Single and combined edits to a minibinder against a Vibrio metallo-endopeptidase

The starting design was an 85-residue helical minibinder that laid its first three helices against an ImmA/IrrE family metallo-endopeptidase from Vibrio. All structures and binding outcomes described here were computed, not measured.

Target sequence: MNASQVLAAYWDYKLPVNVEDIAYKMGIKINKTRDDNHGSAYIDENGNKAINIDDSMPYSRQRYAIAHEIGHHVLGHVIDNGEKFYYYGHIESCENDAHLFARQLTMAKPVIDHILGAADISSVEQMSSIFGIEASKMRVRLKELKLV

Starting design: DFLERLRKRGGAEIEEAFWDWLDDKLAKYLIDMLKDNPGDPDARRRVRRFVKRIPNLPPEIRSEAEELLRYVDENYDDDDDRRRR

Predicted structure:
Amino acid sequence: MNASQVLAAYWDYKLPVNVEDIAYKMGIKINKTRDDNHGSAYIDENGNKAINIDDSMPYSRQRYAIAHEIGHHVLGHVIDNGEKFYYYGHIESCENDAHLFARQLTMAKPVIDHILGAADISSVEQMSSIFGIEASKMRVRLKELKLV
Amino acid sequence: DFLERLRKRGGAEIEEAFWDWLDDKLAKYLIDMLKDNPGDPDARRRVRRFVKRIPNLPPEIRSEAEELLRYVDENYDDDDDRRRR
């Protein structure tokens, strides 16, 4: 249903978050391709959940992109006609929700709070290295949590 | 919410192991930063505070941090909250 529930069910409690292992445990197949769209989520011809991911990107980008596409599956944005999202609501809203899901899955608030509180580490670069996520995405996460 | 759910799953041993693992990583990181910047009062304060607050830090890491703090205190006499000028 949400990112916290996915972590509770499938996370191996290591950083960086192993999003491919989470997808595997959820029955989501990942196909590595040179897709210019940088990722997509779909239902295949057998009714199985799938993700295409551009593997030419640095893995920090792939991690976030995989989490984002898991978000589309978890949030019910994907339908089984092979096309992009056909759902109730606006496509922009679905992308915003999938981005929020990706940030929550890969950069969980309790872990961030501990790093700040226990170690007083607040550098975006240092924190992004710990989570294995691009600095730009880490910055967005810290800003939405009102920590910068 | 997330932390509460982790504890409720009966995964207390796994959760504790994760936090201990993270604290070991953080300790090593802070020690390295102080080694690289021994005159930085923030780096010194971070190591001192972390070692004091984290109860399950391995003895070898704790010893390394304490020895480093002693060396830095003796050689870089700028960060002294108890001896403010």

The binder's helix 1 lay against the target's N-terminal helix and Pro110. Helix 2 ran from the target's Trp11–Leu15 loop along its Val111–Ala119 helical stretch to Gln126, and helix 3 met the target from Gly117 to Asp120. Each variant was built on the best design so far, called the incumbent, and compared with it.

I14R replaced a helix 2 isoleucine that had no consistent contact with the target. The variant was predicted to be a much stronger binder and became the incumbent. Arg14 lay against the target's Tyr13, suggesting that a longer side chain with a polar end could reach the ring while remaining partly in solvent.

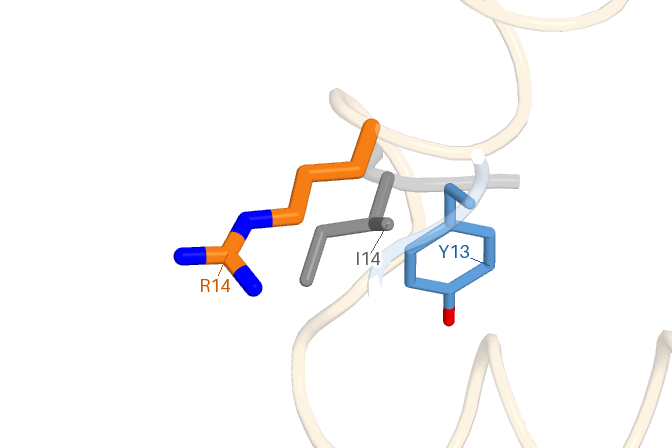
I14R beside Tyr13, with the old side chain in gray, the new one in orange and target residues in blue. Only one of the repeated predictions is pictured each time, with dashes for its possible hydrogen bonds; only those that persist from model to model count as bonds in the text.

W21F changed a helix 2 tryptophan that rested on the target's Leu15. In the model it fell far short of the incumbent and was dropped. No reliable bound arrangement emerged, so contacts could not explain the result. Phenylalanine is smaller and has no hydrogen-bond donor, and either difference may have mattered.

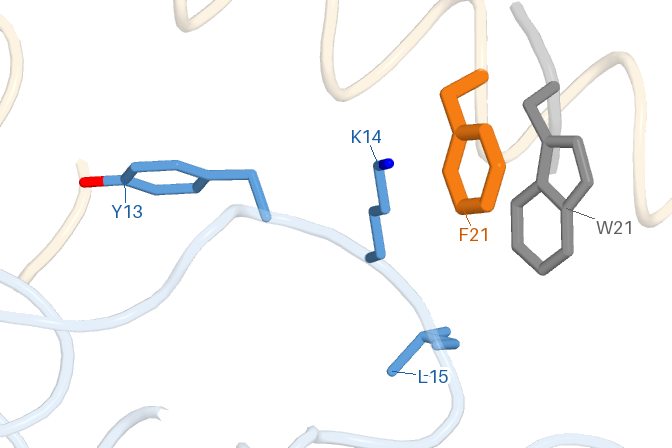
W21F with target residues Tyr13, Lys14 and Leu15.

R9Y+K25L+F50W altered the binder's Arg9, which grazed the target's Ala8 and Ala9, Lys25, which grazed Ile130, and Phe50, which covered Ala118 and Ala119. Predicted binding was severely impaired, and the edits were discarded. Tyr9 met the target's Ala8, Leu25 made no lasting contact, and Trp50 covered the same alanines. Despite gains around the target's Gln5, Tyr13 and Lys14, the binder's Trp19 left Val111 and its Arg46 lost a salt bridge to Asp120. The bulkier tryptophan may have displaced helix 3, but no edit was tested alone.

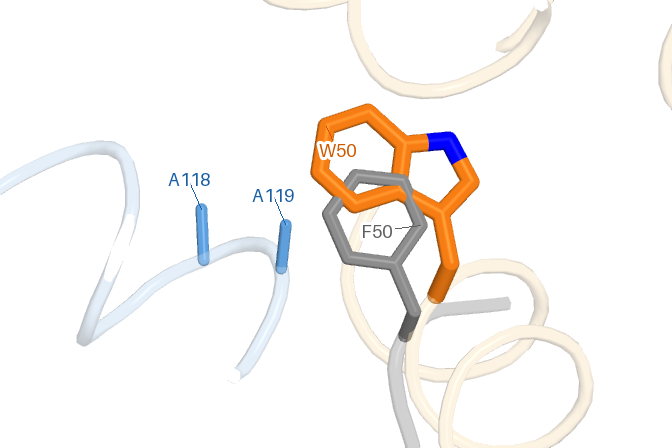
F50W with target residues Ala118 and Ala119.

R45Y removed a helix 3 arginine that in the incumbent formed a salt bridge with the target's Asp120. The edit left computed affinity about where it was and was not kept. Tyr45 did not engage the target, while the binder's Arg49 gained a hydrogen bond to the backbone of Ala118. That bond may have compensated, or the bridge may have contributed little.

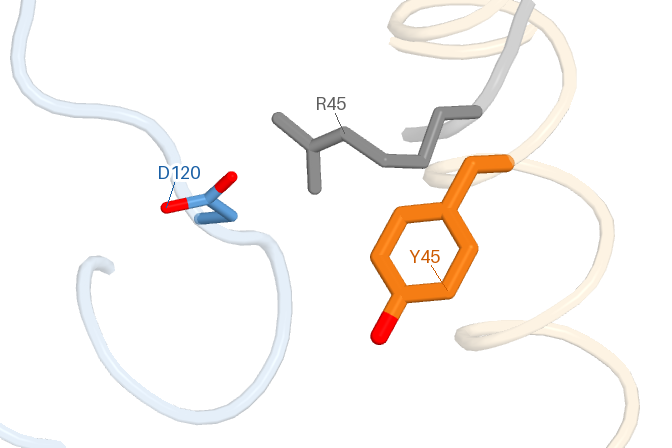
R45Y with target residue Asp120.

R53Q changed a helix 3 arginine that only brushed the target's Gly117. After the edit, predicted affinity was lower, and Arg53 was retained. Gln53 brushed Gly117 and Ala118, so the contacts revealed little. One possibility is that arginine's positive charge suited the exposed carbonyls at the end of this target helix.

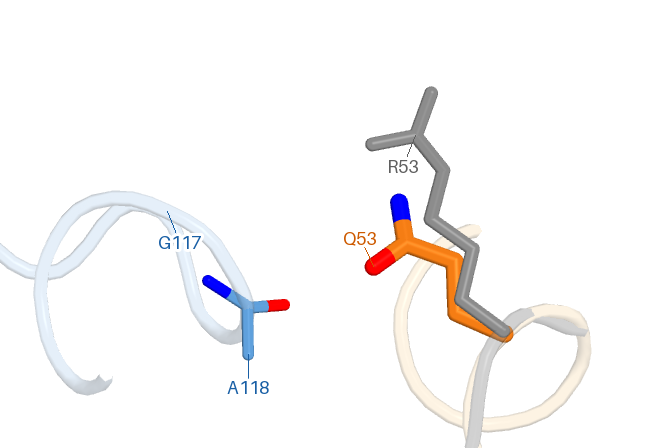
R53Q with target residues Gly117 and Ala118.

F2V+R14Q replaced the binder's Phe2, which touched the target's Leu7, Trp11 and Pro110, and Arg14, which touched Tyr13. With both edits in place, the target was predicted to be engaged better, and the variant became the incumbent. Val2 sat against the target's Ser4 and Leu7, and Gln14 stayed on Tyr13. The binder's Arg9 gained hydrogen bonds to the backbone of Ala8 and Trp11. The smaller valine may have let helix 1 settle differently, although the two edits could not be separated.

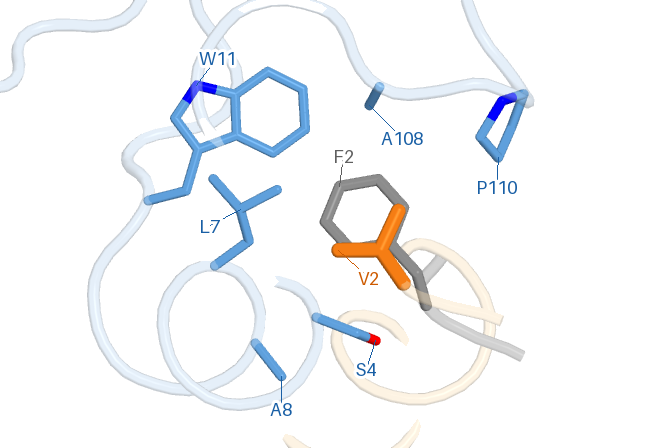
F2V with target residues including Ser4, Leu7, Trp11 and Pro110.

L26K+R49M+I54V changed the binder's Leu26, which sat on the target's Ile115 and Ala119, along with Arg49 and Ile54, which made marginal contact with Asp120 and Ala118, respectively. The variant was probably a much weaker binder, according to the prediction, and was rejected. Its position on the target could not be modelled with confidence. Placing a charged lysine on a nonpolar patch was a plausible cause, though the other edits may have contributed.

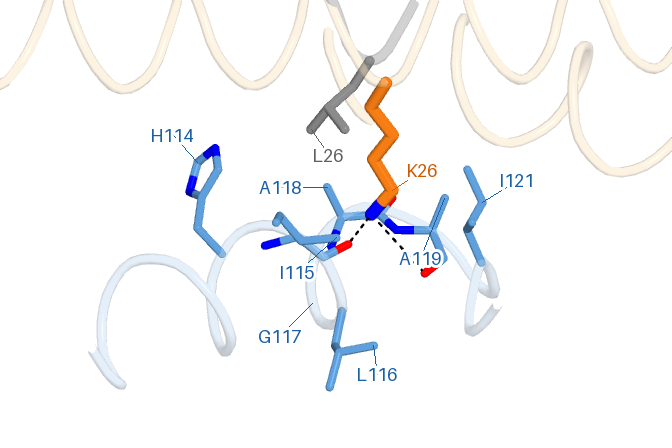
L26K with target residues including His114, Ile115, Ala119 and Ile121.

F18L replaced a helix 2 phenylalanine that spanned the target's Trp11, Tyr13, Leu15 and Val111. It underperformed the incumbent in the prediction and was set aside. Leu18 reached only Trp11 and Leu15. The binder's Leu22 picked up the target's Ile130, but its Arg46 came away from Asp120. Leucine was presumably too small to fill this hydrophobic site.

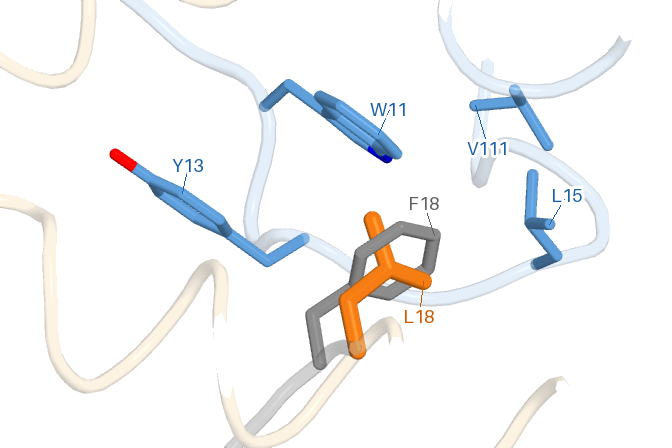
F18L with target residues Trp11, Tyr13, Leu15 and Val111.

F18M put a flexible chain in place of the same ring, between the same target residues. Modelled binding was again impaired, so Phe18 stayed. Met18 kept the target's Trp11 and Tyr13 but missed Leu15 and Val111. Both replacements lost Val111, which suggested that the site needed the breadth of an aromatic ring as well as hydrophobicity.

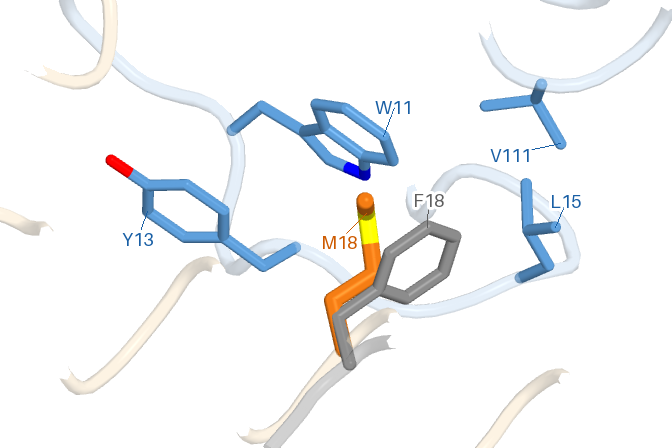
F18M with target residues Trp11, Tyr13, Leu15 and Val111.

L26I exchanged the helix 2 leucine on the target's Ile115 and Ala119 for its isomer. This sharply weakened predicted affinity and was not adopted. Ile26 touched only Ile115, while the binder's Leu30 lost Ala119 and its Arg46 no longer lay against Asp120. Branching nearer the backbone probably spoiled a close fit and disturbed the neighboring contacts.

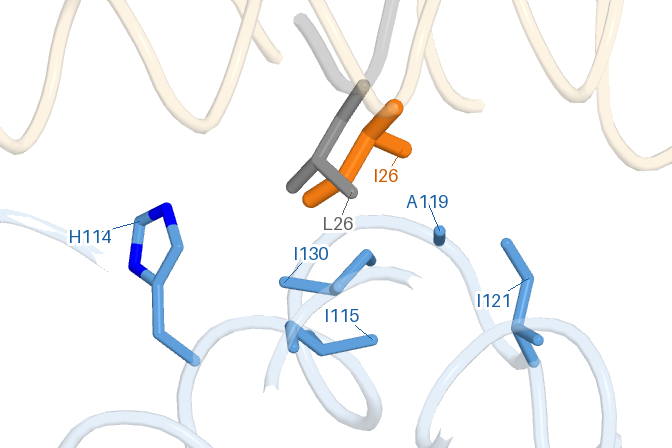
L26I with target residues including His114, Ile115 and Ala119.

L3F replaced a helix 1 leucine that contacted the target's Pro110. After the edit, computed affinity was higher, and the variant became the incumbent. Phe3 reached the target's Trp11 and Val111 as well as Pro110, and the binder's Arg5 gained a hydrogen bond to Ser4. The added nonpolar coverage apparently outweighed the loss of binder Arg9's bond to the Trp11 backbone and binder Glu15's contact with Tyr13.

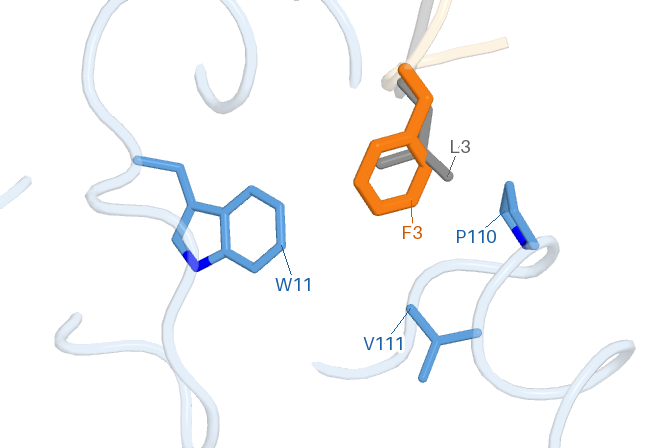
L3F with target residues Trp11, Pro110 and Val111.

V72A shortened a helix 4 valine that lay away from the interface. The target was predicted to be engaged about as well as by the incumbent, which stayed unchanged. Ala72 also made no contact, consistent with a position that had little bearing on binding.

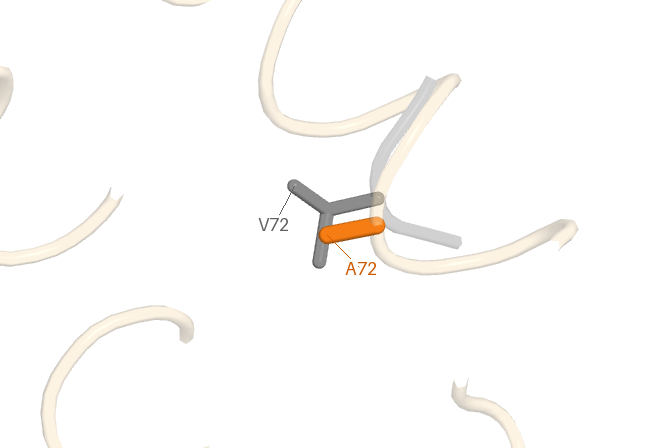
V72A, with no target residue close enough to be drawn.

R45K kept the positive charge of the binder's Arg45, which was salt-bridged to the target's Asp120. The variant was expected to be a roughly equal binder and was not carried forward. Lys45 formed no stable contact. Since tyrosine had also been tolerated, the bridge from this position appeared dispensable.

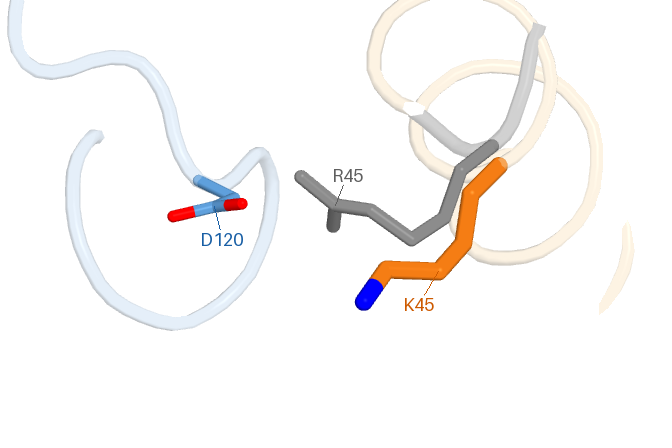
R45K with target residue Asp120.

R9E+Q14L+D23F changed the binder's Arg9, which lay on the target's Ala8, Gln14, which lay on Tyr13, and Asp23, which hydrogen-bonded to His114. The variant performed far below the incumbent in the model and was discarded. Its placement was too uncertain for contacts to be read. Reversing a charge, removing a polar group beside Tyr13 or losing the His114 bond could each have been responsible.

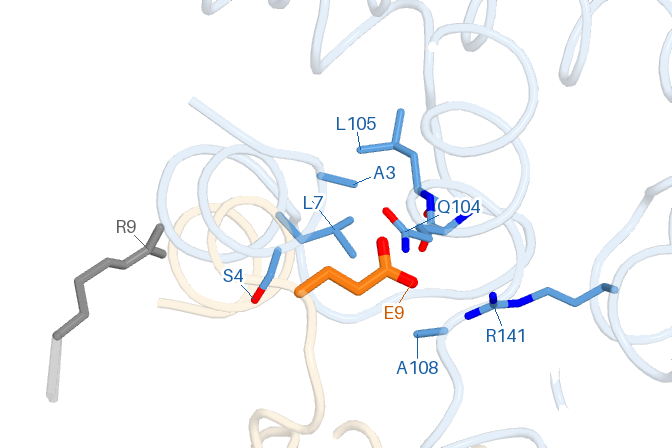
R9E, with the variant superimposed on the earlier design's pose, and target residues including Ser4, Leu7, Ala108 and Arg141.

R5E+W21Y+Y29I replaced the binder's Arg5, which bonded to the target's Ser4 and touched Gln5 and Ala8, Trp21, which rested on Leu15, and Tyr29, which met Ile121 and Gln126. Predicted binding was improved, and the variant became the incumbent. Glu5 lay against the target's Ser4 and Gln5, and Ile29 against Gln126 and Ile130. Tyr21 touched the target's Lys14 and hydrogen-bonded to the backbone of Leu15. Helix 1 also rearranged its contacts, with Phe3 trading the target's Trp11 for Tyr13 and Leu6 leaving Ala8 and Trp11. The hydroxyl of Tyr21 could explain why tyrosine was accommodated where phenylalanine was not, but the gain could not be assigned to one edit.

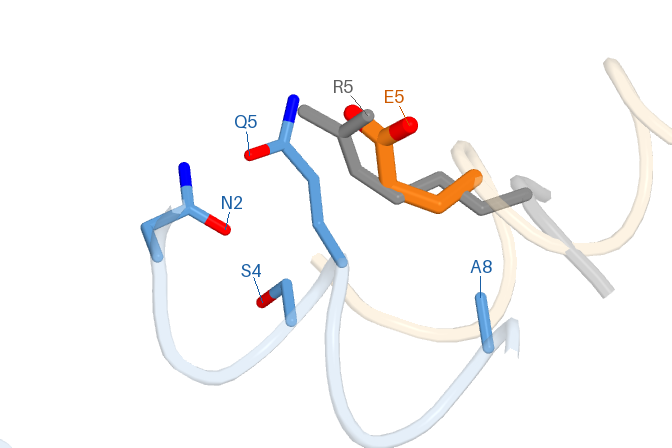
R5E with target residues Asn2, Ser4, Gln5 and Ala8.

E74D shortened a helix 4 glutamate that had no regular contact with the target. It left predicted affinity essentially as it was and was not kept. Asp74 likewise stayed clear of the target, so little change was to be expected from this conservative exchange.

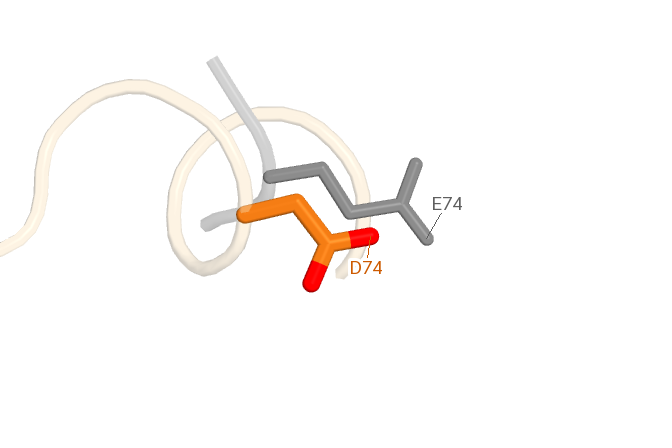
E74D, with no target residue near enough to be shown.

The best design overall was the R5E+W21Y+Y29I variant, which differed from the start by F2V+L3F+R5E+I14Q+W21Y+Y29I. It was predicted to bind far better than the starting design, with a confidently modelled interface.

Final design: DVFEELRKRGGAEQEEAFWDYLDDKLAKILIDMLKDNPGDPDARRRVRRFVKRIPNLPPEIRSEAEELLRYVDENYDDDDDRRRR

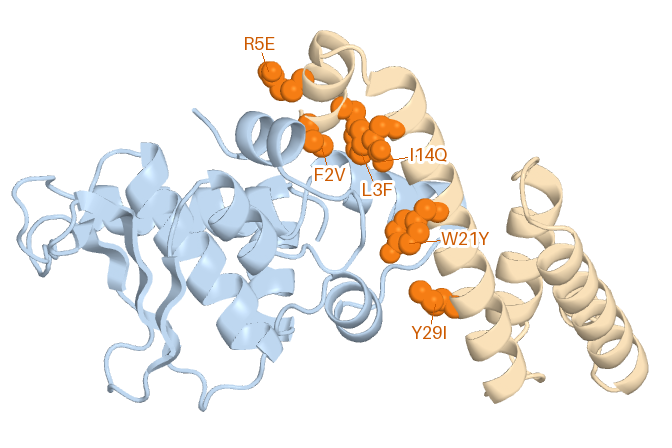
The final complex, with the target in pale blue, the binder in pale orange and side chains that differ from the start as orange spheres.

The predictions favored a binder whose nonpolar side chains closely matched the target's surface: Phe18 across the target's Trp11, Tyr13, Leu15 and Val111, Phe3 on Pro110 and Val111, and Leu26 on Ile115 and Ala119. Beside the target's Tyr13 they favored a long polar residue, arginine or glutamine, at binder position 14, and beside Leu15 an aromatic able to donate a hydrogen bond at position 21. The binder's Val2, Glu5 and Ile29 were supported only in combinations. The best design also kept Asp23 bonded to the target's His114, Leu30 and Phe50 over Ala119, and Arg46 paired with Asp120, though none was tested alone. Binder positions 45, 72 and 74 tolerated the changes tried. The predictions argued against aliphatic replacements for Phe18, phenylalanine at 21, glutamine for Arg53, and isoleucine or, less certainly, lysine at 26.